Designing an antibody Fv against a DUF465 protein

Our target is a DUF465 domain-containing protein from Actinomycetes: MRSIFPDHDRGTTTNLDREPTADELAAIDKEMPVILADIDLLDAQIMLLDRQPNELDARRIRRAEHKLMTARRDLANSSREFPAGGAA

We start from this Fv, its heavy (H:) and light (L:) chains each numbered sequentially: VH: QVQLQQSGPRLVRPSQTLSLTCAISGDSITNSDDSWSWIRQSPSRGLEWLGRTVYSGKWADDYAVSVKSRITVNPDTSRNQFTLQLNSVTPEDTALYYCARIFYVESTGVEYLDYWGQGTLVTVSS VL: QSALTQPASVSGSPGQSITISCTGTSSDIGRYGVVSWYQQHPDKAPKVLLYEVKPASSGVSSRFSGSKSGNTASLTISGLQAEDQADYHCSSVDRNDAFVFGGGTKLTVL

This is the structural model for those sequences.
């Protein structure tokens, strides 16, 4: 698998080709739902570049926005430890 | 409450057109909050969504890629009903056909199938 | 082939809790943020139970609950009753507005 996150290893050129660590792979896995939801929203927007949206197009955009918002919320929650008494 | 009542022939020969009707009571086919769809169910494919139509000032439709070249969903506002037409059927189109309402949650864009017709088993056989 | 994966069958005794899973993939078809659940008794049309993790109507028993973690959604039925014996389908809507369904899970109540 090629790493697309060389930024985690920003350093010398030799670090750009190294195998990712288990922590880096876990970070990618956590972020993937947001990345895919971003792509889905962009795809829906691109489909409309050459025409006026109809009702179904509007629903598709709204749904993609909701999916992205949900993915971002889930990532933020999973990135935080839940301290005792701090649960909402 | 909303009810969907299906009708139509249960036997269709290969190469002919399958045609089913779904009559709506308790809601209007032009209610822009909802859309109207057809689904089929077979042992080999399970539940398979076929297509939908919705009115919001104009009619918009969308069809599953697998049937897009052969399907039409036609609204009839005067009778508050909509029809499925599936052209050039083969035995693989044998299935239990349902109509269903798609409920749209405006705040989120979420959609789900909240009311279903009773089902019509359509057999495609020579 | 179904885009959403469900176990083919589950079973439980009256009064128990059971959970039915529904797993998408990270592919285009499998990346669903919204999952709906449908109950289908033999020779009957499906009936919606949940959308996301919420009951679809006030008539849905509180014994039915939903959850989602990663690419997996779950339907939990607590206090299992004989009338819960049915097929259960998960569903989502993909980015092309197509409804996609799991293969269905047959629940048997002993």
């Amino acid at each position: 698998m090629r790493s697309i996150f060389p930024d985690h290893d920003r350093g010398t050129t030799t670090n750009l080709d190294r195998e990712p660590t288990a922590d880096e792979l876990a970070a990618i896995d956590k972020e993937m739902p947001v990345i895919l939801a971003d792509i889905d929203l962009l795809d829906a927007q691109i489909m409309l570049l050459d025409r006026q949206p109809n009702e179904l197009d509007a629903r598709r955009i709204r749904r993609a926005e909701h999916k992205l918002m949900t993915a971002r919320r889930d990532l933020a929650n999973s990135s935080r430890e839940f301290p005792a008494g701090g649960a909402a | 409450q909303v009810q969907l009542q299906q009708s139509g022939p249960r036997l269709v020969r290969p190469s002919q057109t399958l045609s089913l009707t779904c009559a709506i009571s308790g809601d209007s086919i032009t209610n822009s909050d909802d859309s109207w769809s057809w689904i089929r169910q077979s042992p080999s494919r399970g539940l398979e969504w076929l297509g939908r139509t919705v009115y919001s000032g104009k009619w918009a439709d969308d069809y599953a890629v697998s049937v897009k070249s052969r399907i039409t969903v036609n609204p009839d506002t005067s009778r508050n009903q909509f029809t499925l037409q599936l052209n050039s059927v083969t035995p693989e189109d044998t299935a239990l056909y349902y109509c269903a309402r798609i409920f749209y949650v405006e705040s989120t864009g979420v959609e789900y199938l909240d009311y279903w017709g009773q089902g019509t088993l359509v057999t495609v056989s020579s | 082939q179904s885009a959403l994966t469900q176990p083919a069958s589950v079973s439980g005794s009256p009064g128990q809790s059971i959970t039915i899973s529904c797993t998408g993939t990270s592919s285009d078809i499998g990346r669903y943020g919204v999952v709906s659940w449908y109950q289908q008794h033999p020779d009957k049309a499906p009936k919606v139970l949940l959308y996301e993790v919420k009951p679809a109507s006030s008539g849905v028993s509180s014994r039915f609950s939903g959850s989602k973690s990663g690419n997996t959604a779950s339907l939990t039925i607590s206090g299992l009753q004989a009338e819960d014996q049915a097929d259960y389908h998960c569903s989502s809507v993909d980015r092309n507005d197509a409804f996609v369904f799991g293969g269905g899970t047959k629940l048997t109540v002993l």

All structures and outcomes here are computational predictions, and none of the estimated effects on binding has been measured experimentally.

The first variant has aspartate in place of H:Ser56, methionine in place of H:Glu106, arginine in place of H:Gly109 and serine in place of L:Gly33. The modelled interface deteriorates sharply, so the starting design remains our best so far, the incumbent. No reliable pose emerges, but H:Gly109, in CDR-H3, previously grazed the target's Arg59, Arg62 and Arg63, where another arginine might be repelled. Target residues, like these, carry no prefix.

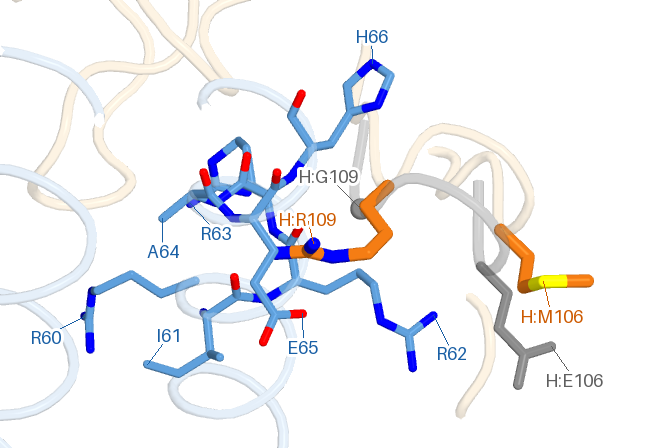
Arginine in place of H:Gly109 and methionine in place of H:Glu106, overlaid on the earlier pose near Arg62 and Arg63, with old side chains gray, new ones orange and target residues blue. Throughout, dashed lines are the polar contacts of just the one model drawn; the description keeps to bonds found in a majority of the models.

Next come glutamate in place of H:Ser107, aspartate in place of L:Gly33, alanine in place of L:Val34 and aspartate in place of L:Val53. This is expected to be a stronger binder and becomes the incumbent. Where the CDR-L1 glycine only brushed Lys67, aspartate rests against Arg63, plausibly complementing this positive patch. H:Glu107 just reaches His66, and the other two make no lasting contact.

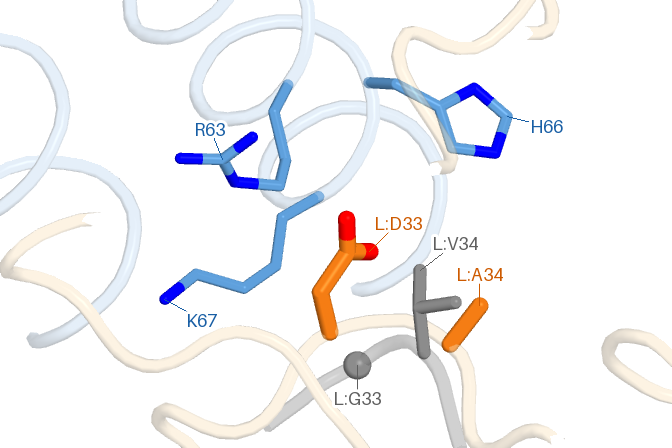
Aspartate in place of L:Gly33 and alanine in place of L:Val34, with target Arg63, His66 and Lys67.

Now take glycine in place of H:Arg52, histidine in place of H:Ser56, tryptophan in place of H:Tyr104 and glutamate in place of L:Arg31. The modelled interface holds about level, and the incumbent stays. Tryptophan lies against Arg59 and Arg62 as tyrosine did, but without the hydrogen bond to Arg62. The L:Arg31 salt bridge to Asp40 also goes. New contacts, including L:Tyr32 against Pro33 and Lys67, may compensate.

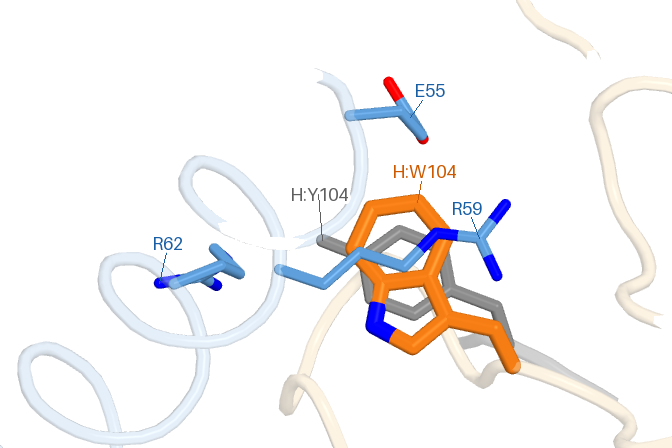
Tryptophan in place of H:Tyr104, with target Glu55, Arg59 and Arg62.

With lysine in place of H:Glu106, isoleucine in place of H:Val110, alanine in place of L:Asp94 and arginine in place of L:Asn96, the modelled interface improves, and we keep all four. Isoleucine, one carbon larger than valine, now settles against Arg63. That arginine also gains a backbone hydrogen bond with H:Thr108 and a salt bridge with L:Asp33, while losing its bridge to H:Glu111. A snugger fit around Arg63 may explain the gain.

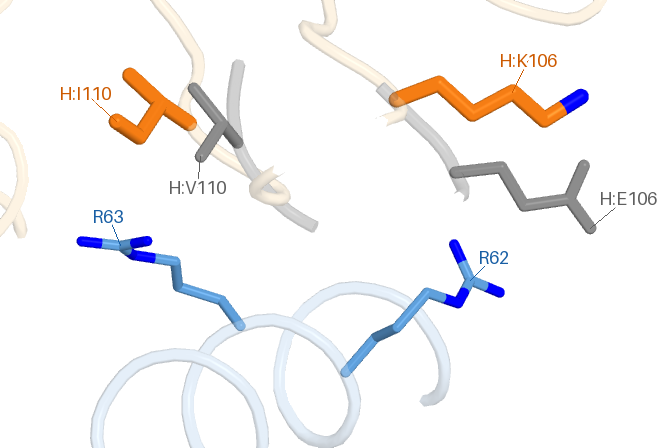
Lysine in place of H:Glu106 and isoleucine in place of H:Val110, with target Arg62 and Arg63.

Consider proline in place of H:Ile110, glycine in place of L:Asp33 and asparagine in place of L:Arg96. We expect a much weaker binder and discard it. The pose moves, and none of these positions holds a contact. Arg63 loses both the isoleucine packing and the aspartate salt bridge, which suggests that those interactions matter.

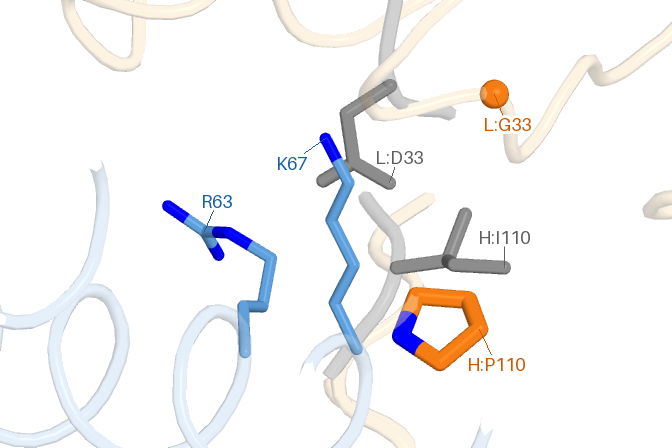
Glycine in place of L:Asp33 and proline in place of H:Ile110, with target Arg63 and Lys67.

The next variant carries tyrosine in place of H:Val54, asparagine in place of H:Asp61, arginine in place of H:Thr108 and histidine in place of L:Arg96. Its modelled interface deteriorates severely, leaving the incumbent standing. Without a dependable pose, we can only infer that tyrosine crowds Leu56, where valine fitted, or that arginine suits Arg63 and His66 less well than threonine did.

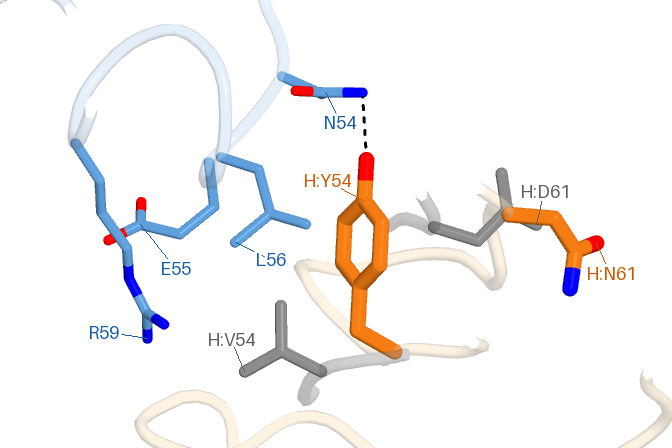
Tyrosine in place of H:Val54 and asparagine in place of H:Asp61, with target Asn54, Glu55 and Leu56.

Then we have valine in place of H:Asp34, isoleucine in place of H:Val105 and leucine in place of L:Tyr32. The modelled interface improves, and all three carry forward. Their own contacts hardly explain why, since only the valine even grazes the target, at Arg59. Elsewhere, H:Asp61 gains a backbone hydrogen bond with Asn54, while H:Asp62 and L:Arg31 each trade a salt bridge for packing, on Leu56 and Leu36 respectively.

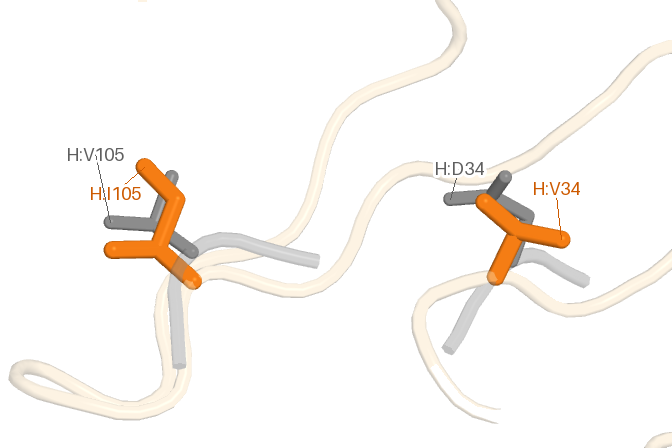
Valine in place of H:Asp34 and isoleucine in place of H:Val105, with no target residue near enough to show.

Now try glycine in place of H:Arg52, threonine in place of H:Ser56, tyrosine in place of H:Asp61 and glutamine in place of L:Arg95. This is expected to be a weaker binder and is set aside. In CDR-L3, L:Arg95 formed a salt bridge with Asp43, lay against Met47 and made a backbone hydrogen bond with Arg60. Glutamine, shorter and neutral, offers only a hydrogen bond to Asp43. The hydrogen bond from H:Asp61 to Asn54 disappears too, so the cost may be shared.

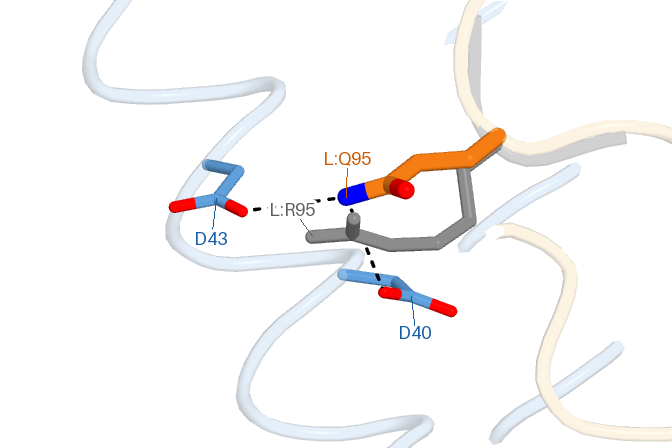
Glutamine in place of L:Arg95, with target Asp40 and Asp43 and the old binder overlaid on the new pose.

With glutamate in place of H:Ala60, methionine in place of H:Glu111, and phenylalanine in place of both L:Arg31 and L:Asp33, the modelled interface deteriorates greatly. We keep the incumbent. The variant cannot be placed with confidence, but its uncharged replacements could not sustain the former salt bridges to Arg59, Asp40 and Arg63. Glutamate also brings bulk and charge where alanine nestled against Asn54 and Leu56.

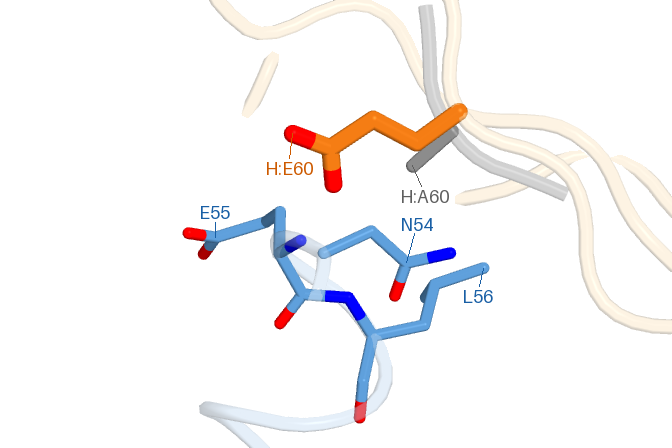
Glutamate in place of H:Ala60, overlaid on the earlier pose beside target Asn54, Glu55 and Leu56.

Next are tyrosine in place of H:Val34, glutamine in place of H:Tyr104, tyrosine in place of L:Arg31 and glutamate in place of L:Arg95. A far weaker binder is expected, so none is retained. H:Gln104 preserves the contacts with Arg59 and Arg62, which points suspicion at the light chain. There, L:Tyr31 still meets Leu36 but loses the Asp40 salt bridge, and L:Glu95 sets a negative charge beside Asp43, probably turning attraction into repulsion.

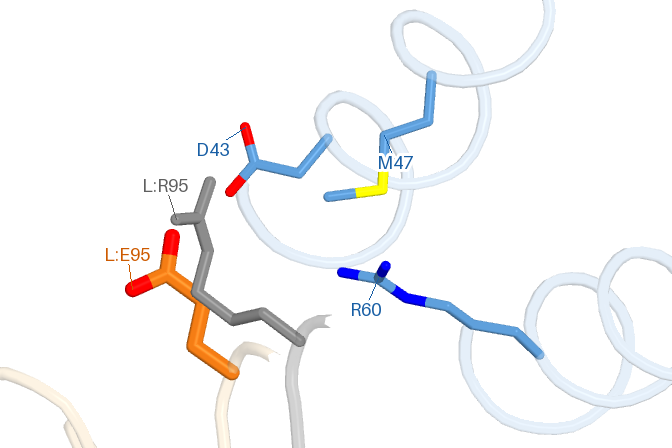
Glutamate in place of L:Arg95, with target Asp43, Met47 and Arg60.

Suppose we put glutamine in place of H:Val34, tyrosine in place of H:Arg52 and tryptophan in place of H:Gly109. The modelled interface deteriorates, and the incumbent holds. The first two positions keep their contacts, while tryptophan spreads across Arg59, Arg62 and Arg63. Yet H:Tyr104 loses its hydrogen bond to Arg62, L:Arg95 leaves Met47, and H:Asp62 approaches the like-charged Asp57. The extra packing apparently fails to offset these disturbances.

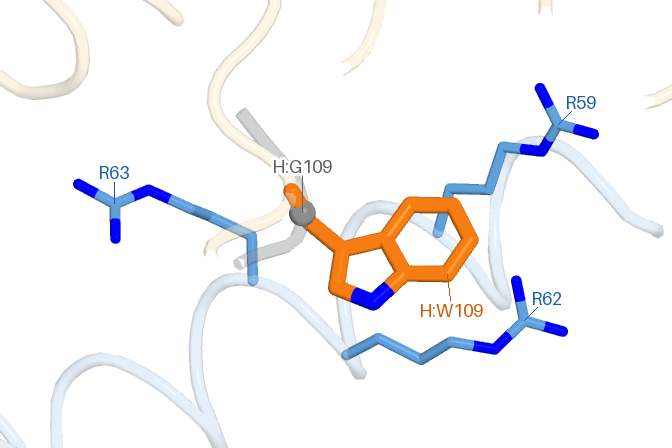
Tryptophan in place of H:Gly109, with target Arg59, Arg62 and Arg63.

Another variant brings tryptophan in place of H:Val54, histidine in place of H:Ala60 and glutamine in place of L:Ala98. It is expected to be a much weaker binder and is dropped. Its pose is uncertain, but both small CDR-H2 residues previously sat against Leu56, where rings may lack room.

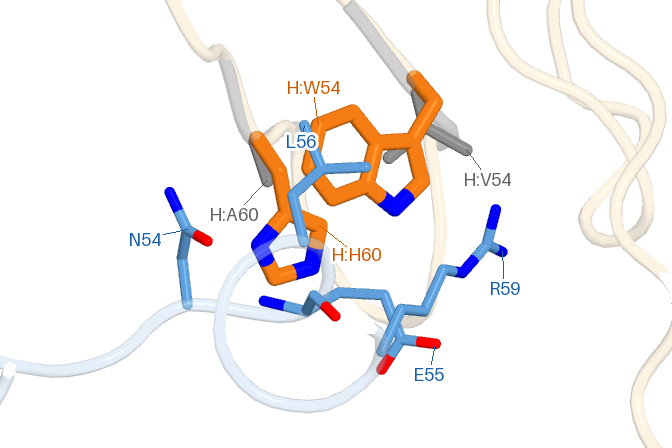
Tryptophan in place of H:Val54 and histidine in place of H:Ala60, overlaid on the earlier pose near target Asn54 and Leu56.

Take leucine in place of H:Arg52, glutamine in place of H:Thr108, phenylalanine in place of L:Arg31 and glutamate in place of L:Asp33. The modelled interface deteriorates steeply, and the incumbent remains. The binder shifts, with phenylalanine touching Pro33, Leu36 and Lys67 but giving up the Asp40 salt bridge. Arg63 finds other partners but loses its interactions with positions H:108, H:110 and L:33. Since glutamate keeps aspartate's charge, length may matter at L:33, although no variant isolates that change.

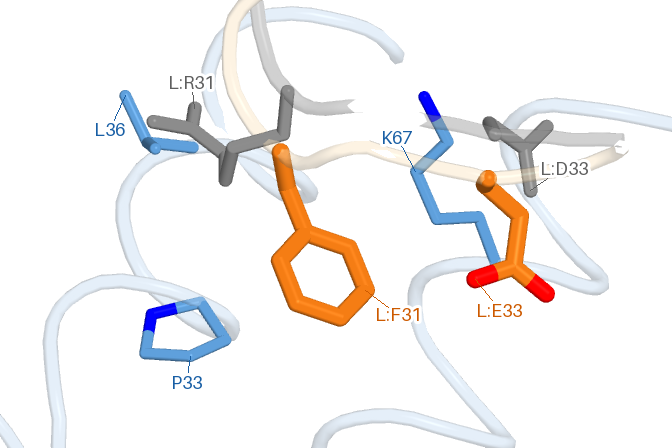
Phenylalanine in place of L:Arg31 and glutamate in place of L:Asp33, with target Pro33, Leu36 and Lys67 and the old binder overlaid on the new pose.

With leucine in place of each of H:Ala60, H:Asp61 and L:Asp33, plus proline in place of H:Ile110, we expect a far weaker binder and keep nothing. There is no trustworthy pose to inspect. Plausibly, the changes remove charge pairing and packing at Arg63 while crowding Asn54 and Leu56.

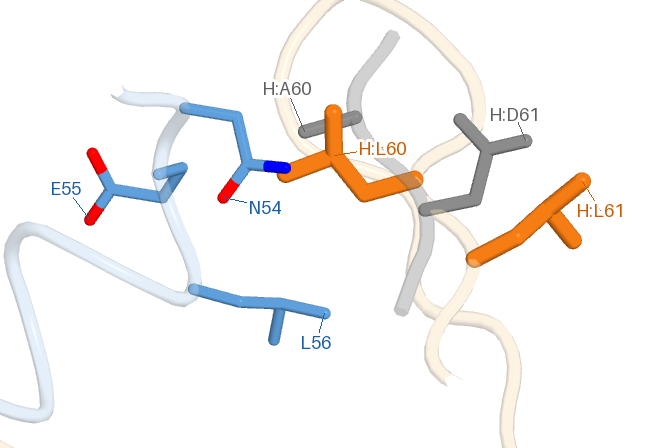
Leucine in place of both H:Ala60 and H:Asp61, overlaid on the earlier pose near target Asn54, Glu55 and Leu56.

Now consider arginine in place of H:Ser56, alanine in place of H:Gly109, arginine in place of H:Glu111 and leucine in place of L:Val93. The modelled interface deteriorates drastically, and the incumbent stays. Arginine might have paired with Glu55, which the serine touched, but no convincing pose appears. One possible cause is the charge reversal at H:Glu111, formerly the salt-bridge partner of Arg59.

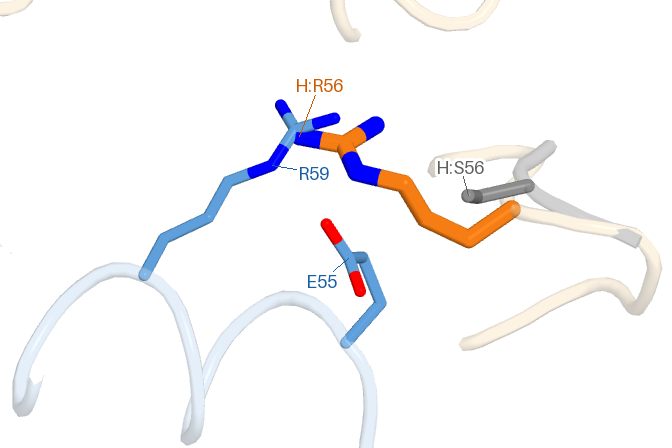
Arginine in place of H:Ser56, overlaid on the earlier pose with target Glu55 and Arg59.

The best design is therefore the seventh variant, which also inherits the changes of the second and fourth. It is expected to be a much stronger binder than the start, with moderate confidence in its modelled interface: VH: QVQLQQSGPRLVRPSQTLSLTCAISGDSITNSDVSWSWIRQSPSRGLEWLGRTVYSGKWADDYAVSVKSRITVNPDTSRNQFTLQLNSVTPEDTALYYCARIFYIKETGIEYLDYWGQGTLVTVSS VL: QSALTQPASVSGSPGQSITISCTGTSSDIGRLDAVSWYQQHPDKAPKVLLYEDKPASSGVSSRFSGSKSGNTASLTISGLQAEDQADYHCSSVARRDAFVFGGGTKLTVL

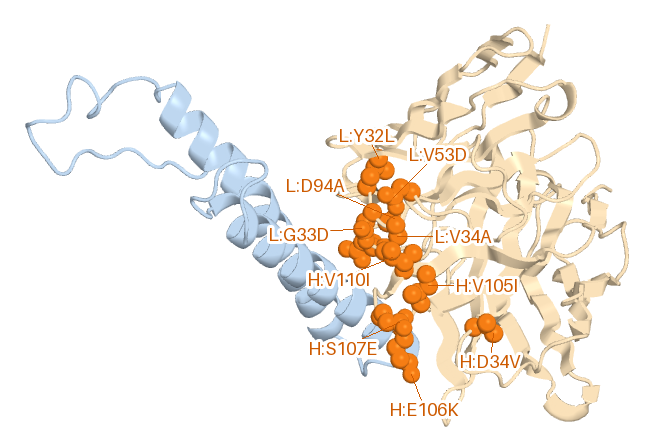
The final complex, with the target pale blue, the binder pale orange and side chains that differ from the start as orange spheres.

So what does this target want? The changes came in groups, so individual preferences are inferences. At its basic helical face, the predictions favor acidic partners: H:Glu111 for Arg59, and L:Asp33 and L:Glu52 for Arg63. H:Thr108 and H:Ile110 complete the fit around Arg63, while H:Tyr104 lies against Arg59 and hydrogen-bonds to Arg62. At the acidic patch they favor arginine, especially L:Arg95, which reaches both Asp43 and Met47. The case for L:Arg31 at Asp40 is less firm, since one variant loses it and holds level. Against Leu56, they favor small nonpolar side chains, H:Val54 and H:Ala60.

The predictions argue against enlarging those two residues or H:Gly109, placing like charges opposite either patch, and trading salt bridges for hydrophobic bulk.